Client: Which surface of the target, a Pseudomonas CcdA family antitoxin, does this antibody Fv cover?

Target: MPVAYDSNAPKRDVIFTVNSDLLEQAAASGIDLSATLEKALFDALVLQQCEKWLEENRDVREAALRLWGDQARTIQWLTKPVRALNGKRPVNADTQDVLDFIGRLENGYCA

Starting Fv: VH: EVKLLESGGGLVKPGGSLKLSCTASGIFFSKSLMSWVRQIPEKRLEWVASINKDNSKNYPDSVAGRFTISRDNVRNILYLQMSSLRSEDTALYYCARLQILDYWGQGTLVTVSS VL: DIVMTQAAFSNPVTLGTSASISCRSTKSLLDSFGEYVLYWYLQKPGQSPQLLIYQAYEQLSGVPNRFSSSGSGTDFTLRISRVEAEDVGVYYCAQNRERPMTFGGGTKLEIK

Consultant: It covers a hydrophobic helical patch bordered by arginines, plus a loop and the C-terminal tail. All structures and binding changes here are computed predictions, not observations. Binder residues carry HC or LC, for heavy or light chain; unmarked residues are the target's. Numbering is sequential along each chain.

Client: What do HC Asn58Ser and LC Phe33Ile do?

Consultant: They are predicted to impair binding. LC Phe33 lies against Arg104, while HC Asn58 grazes the tail. The mutant cannot be placed reliably, so blaming the lost ring is tentative.

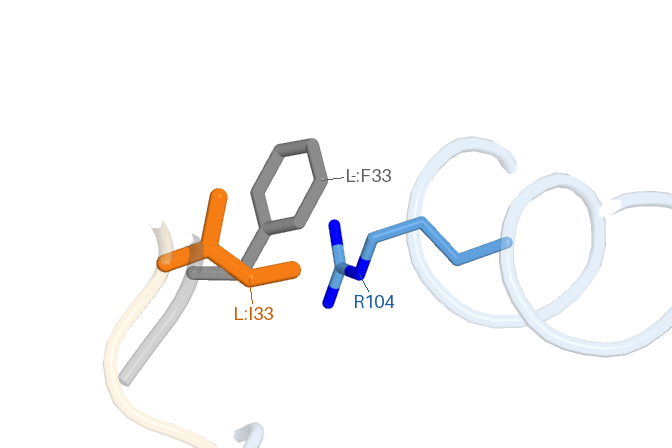
LC Phe33Ile near Arg104, with the old side chain gray, the new orange and target residues blue. These views use one predicted model apiece and draw its polar contacts as dashes; a bond that most other predictions lack is treated as absent in the text.

Client: And HC Ser50Thr with HC Tyr103Phe?

Consultant: The pair is predicted to be neutral, so the start remains the running best. HC 50 loses its hydrogen bond to the Cys110 backbone, and HC 103 its faint contacts; both appear dispensable here.

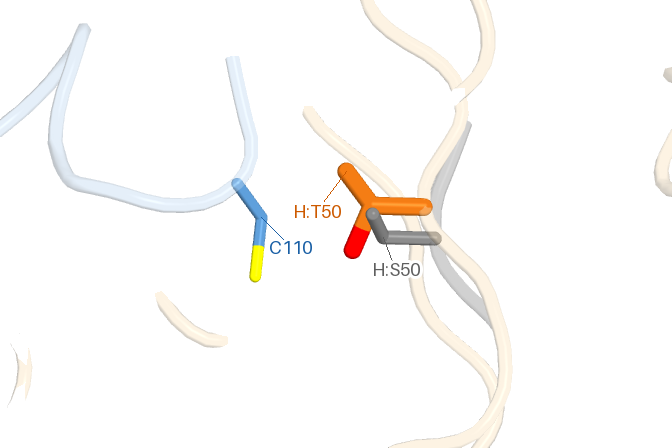
HC Ser50Thr beside Cys110.

Client: What about HC Tyr103Lys with LC Arg99Lys?

Consultant: Computed binding goes up, and both swaps carry forward. The contacts don't explain it: LC 99 loses its bond to Ala111, and HC Lys103 approaches the likewise positive Arg73. Elsewhere, contacts come and go, with LC Tyr54 reaching Phe101.

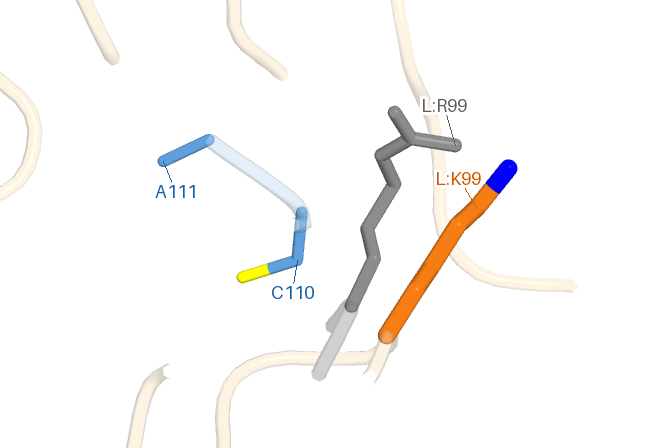
LC Arg99Lys with Cys110 and Ala111.

Client: How do LC Tyr54Phe, LC Gln55Val and LC Lys99Ile fare?

Consultant: They are predicted to be deleterious. Without its hydroxyl, LC 54 loses the Trp77 hydrogen bond, along with Phe101 packing. That may outweigh LC Val55 trading Leu105 for Tyr109 and LC Ile99 settling against Cys110.

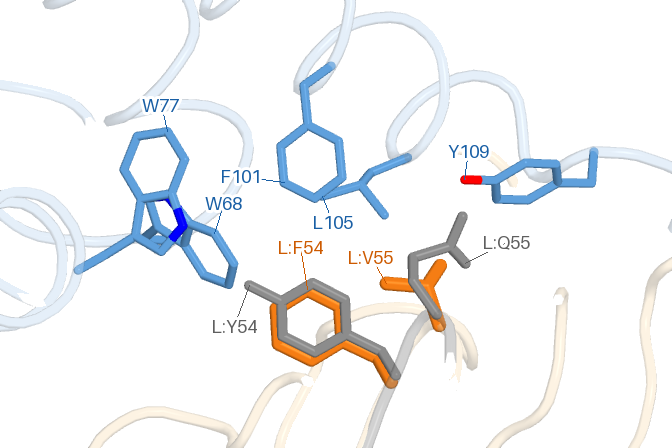
LC Tyr54Phe and LC Gln55Val among Trp68, Trp77, Phe101, Leu105 and Tyr109.

Client: And HC Phe28Trp with LC Arg97Trp?

Consultant: Computed binding goes down sharply. HC 28 still meets Arg66 and LC Trp97 gains Tyr109, but bonds from HC Arg97 to Leu67 and LC Tyr54 to Trp77 disappear. The bulkier rings may disturb the fit.

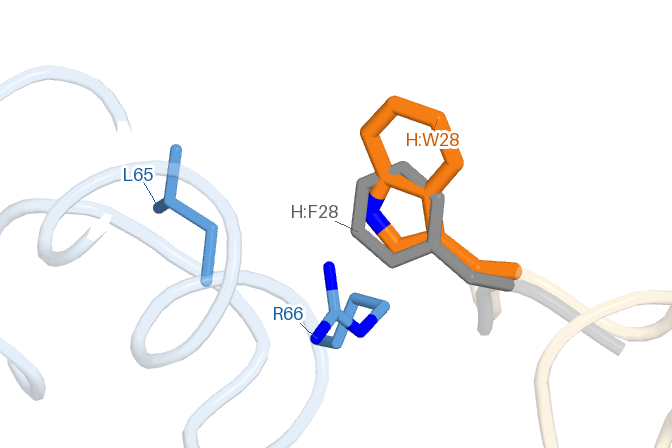
HC Phe28Trp by Leu65 and Arg66.

Client: What of HC Phe28Tyr, HC Gln99Arg, LC Glu58Asp and LC Met101Phe?

Consultant: This mutant is predicted to impair binding. HC 28 keeps Arg66, HC Arg99 bonds to the backbone of Leu105, Asn107 and Ala111, and LC Phe101 reaches Ala111. However, the binder shifts, LC 58 leaves Val82 and Arg83, and LC Glu35 loses its Arg104 salt bridge, apparently a poor exchange.

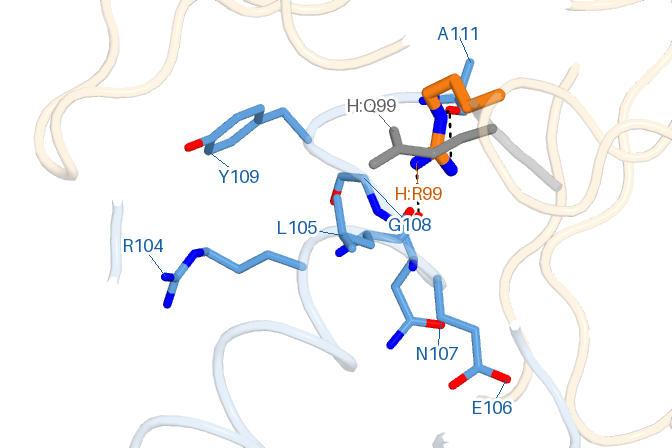
HC Gln99Arg with Leu105, Asn107, Gly108 and Ala111.

Client: And LC Tyr57Phe with LC Glu58Gln?

Consultant: They are predicted to be strongly deleterious. The original pair holds Val82 and Arg83, and the mutant has no dependable placement. Losing negative charge beside an arginine may contribute.

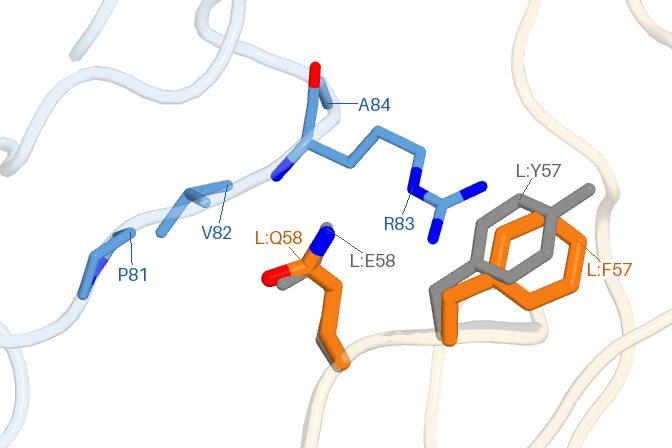
LC Tyr57Phe and LC Glu58Gln near Val82 and Arg83, overlaid on the earlier pose.

Client: What about HC Gln99Ala, HC Asp102Asn and LC Phe33His?

Consultant: These are predicted to improve binding and join the running best. HC 99 trades Gly108 for Asn107 packing and a backbone-to-backbone bond with Glu106; perhaps a small side chain lets the main chains approach. HC Asn102 bonds to the Leu67 backbone in place of HC Arg97, and LC His33 keeps a ring on Arg104. No swap earns the credit alone.

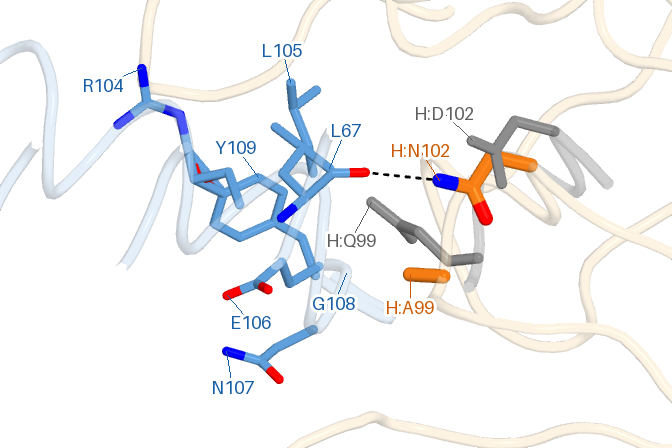
HC Gln99Ala and HC Asp102Asn with Leu67, Glu106 and Asn107.

Client: How do LC Tyr54Thr, LC Tyr57Leu and LC Gln59Phe fare?

Consultant: Computed binding goes far down. The swaps remove rings from the hydrophobic patch and Arg83, plus a hydrogen-bond partner for Lys80. Any could matter, as the new arrangement is uncertain.

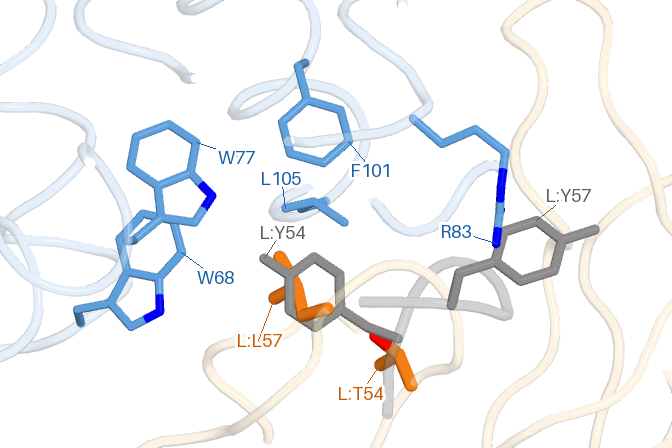
LC Tyr54Thr and LC Tyr57Leu with Trp68, Trp77 and Arg83.

Client: And LC Glu35Leu, LC Tyr57Leu, LC Leu60Tyr and LC Ser61Arg?

Consultant: They are predicted to impair binding severely. The originals touch Arg104, Arg83, Trp68 and Arg73, respectively. No trustworthy structure emerges, but removing a salt bridge and adding positive charge probably suit this arginine-rich surface poorly.

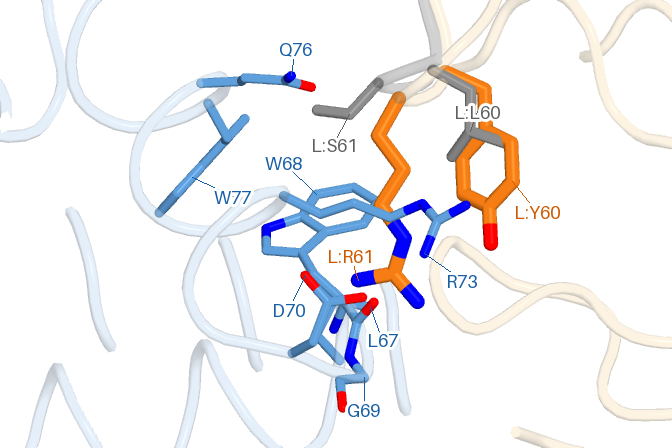
LC Leu60Tyr and LC Ser61Arg near Trp68 and Arg73, overlaid on the earlier pose.

Client: What of LC Tyr54Phe with LC Glu58Asp?

Consultant: Computed binding goes down steeply. LC 54 retains only Leu105. The shorter LC Asp58 forms a salt bridge with Arg83 but gives up its backbone bond and Val82 packing, suggesting that reach matters beyond charge.

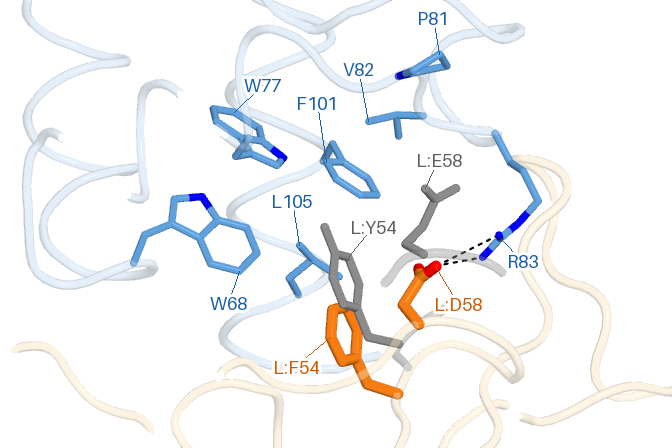
LC Tyr54Phe and LC Glu58Asp with Trp77, Val82, Arg83 and Leu105.

Client: And HC Arg97Tyr with LC Lys99Pro?

Consultant: The predicted effect is neutral, and neither is kept. HC Tyr97 preserves the Arg66 backbone bond and adds packing, while LC Pro99 loosens contact with Cys110. That bond apparently doesn't require arginine.

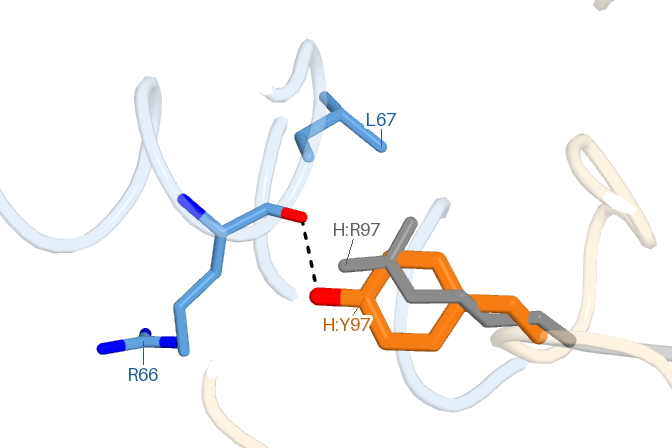
HC Arg97Tyr beside Arg66 and Leu67.

Client: What about HC Ile100Glu, LC Tyr54Arg, LC Ser61Thr and LC Lys99Arg?

Consultant: This combination is predicted to be highly deleterious. HC Ile100 and LC Tyr54 both rest on Leu105, while the others touch Arg73 and Cys110. The mutant's placement is unresolved, but burying charges against hydrophobic residues is likely costly.

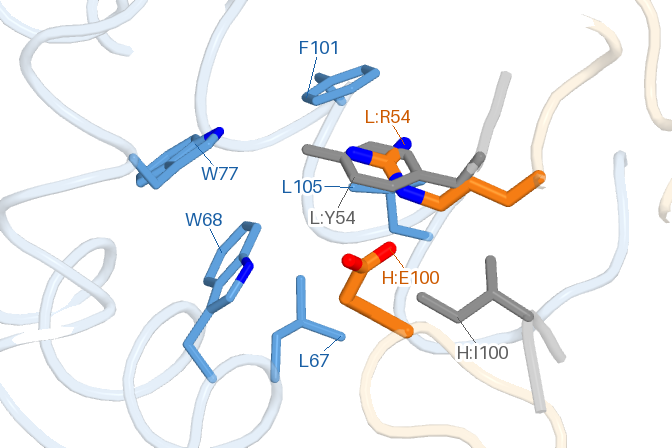
HC Ile100Glu and LC Tyr54Arg among Trp68, Phe101 and Leu105.

Client: And HC Lys31Tyr, HC Leu98Asn, HC Lys103Tyr and LC Asp31Asn?

Consultant: They are predicted to be beneficial, giving a new running best. HC 31 exchanges a Glu62 salt bridge for Arg66 packing and a bond from its backbone to Asn107. The restored HC Tyr103 bonds to the backbone of Leu67, Trp68 and Gly69. HC 98 keeps Glu106 but releases Leu67, and LC 31 stops brushing Tyr109. HC Leu33 and HC Lys53 also gain bonds to Asn107, so the wider network may explain the gain.

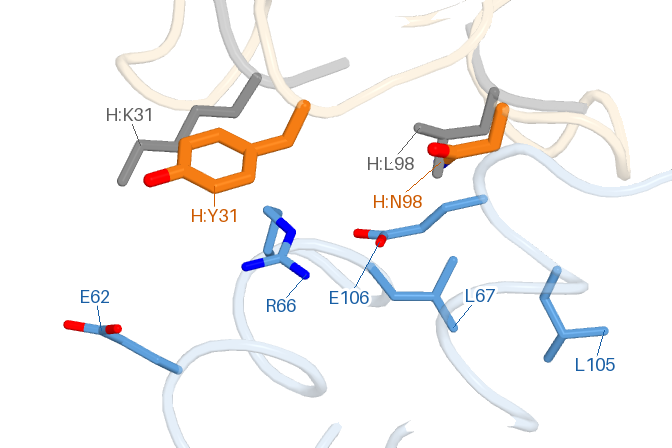
HC Lys31Tyr and HC Leu98Asn with Glu62, Arg66, Leu67 and Glu106.

Client: How do HC Asn98Ile, LC Tyr54Ile and LC Asn96Lys fare?

Consultant: They are predicted to impair binding greatly. HC Asn98 contacts Glu106 and LC Asn96 skims Tyr109, but the well-connected LC Tyr54 seems the largest loss. The new contacts cannot be assigned.

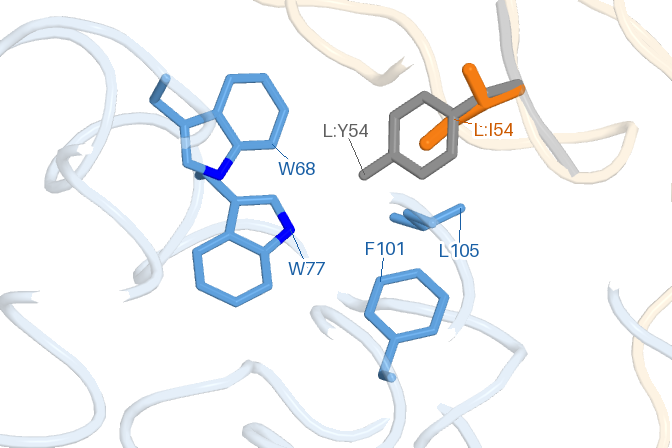
LC Tyr54Ile among Trp68, Trp77, Phe101 and Leu105.

Client: What of HC Tyr31Trp, HC Leu33Val, LC Asn31Ser and LC Tyr54Gly?

Consultant: Computed binding goes down. HC 31 and LC 54 disengage, and HC 33 still touches Asn107 but loses its hydrogen bonds. New Tyr109 contacts, including one from LC Ser31, apparently cannot compensate.

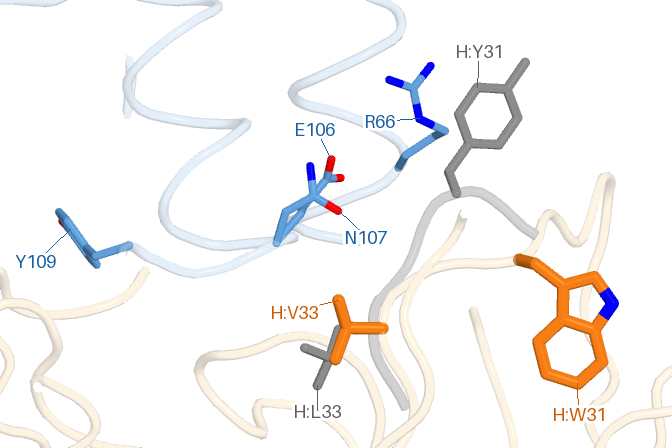
HC Tyr31Trp and HC Leu33Val with Arg66, Glu106 and Asn107.

Client: And LC Tyr57Trp, LC Arg97Tyr and LC Glu98Ala?

Consultant: Computed binding is essentially unchanged, so the running best stands. LC Trp57 preserves Arg83 packing, suggesting another large ring can serve. LC Tyr97 gains Ala111, and LC 98 stays out of contact.

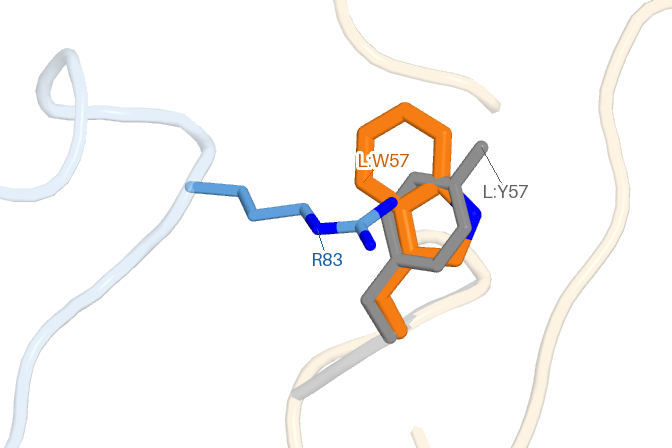
LC Tyr57Trp against Arg83.

Client: Which design is best overall?

Consultant: It carries HC Lys31Tyr, HC Leu98Asn, HC Gln99Ala, HC Asp102Asn, LC Asp31Asn, LC Phe33His and LC Arg99Lys, with HC 103 back to tyrosine. Its predicted binding is far better than the start's, with a confidently modelled interface.

Sequence: VH: EVKLLESGGGLVKPGGSLKLSCTASGIFFSYSLMSWVRQIPEKRLEWVASINKDNSKNYPDSVAGRFTISRDNVRNILYLQMSSLRSEDTALYYCARNAILNYWGQGTLVTVSS VL: DIVMTQAAFSNPVTLGTSASISCRSTKSLLNSHGEYVLYWYLQKPGQSPQLLIYQAYEQLSGVPNRFSSSGSGTDFTLRISRVEAEDVGVYYCAQNREKPMTFGGGTKLEIK

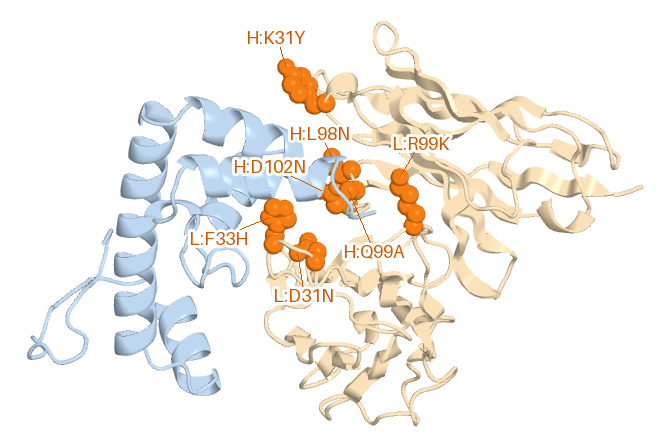
The final complex, with the target pale blue, the binder pale orange and changed side chains as orange spheres.

Client: So what does this target want?

Consultant: The predictions favor tyrosine at LC 54, its ring against Trp68, Phe101 and Leu105 and its hydroxyl available to Trp77, with hydrophobic HC Ile100 sharing that patch. Every mutant replacing this tyrosine fares worse, though always alongside other swaps. Around the arginines, they favor rings at HC 28 and HC 31 for Arg66, LC 57 for Arg83 and LC 33 for Arg104, plus glutamates at LC 35 and LC 58. They also favor a small HC 99 beside Glu106 and Asn107, and hydrogen-bonding side chains at HC 102 and HC 103 for the backbone around Leu67.

With the same caution about grouped swaps, they argue against charges in the hydrophobic patch, shortening or neutralizing LC Glu58, leucine at LC 57 and extra bulk at HC 28.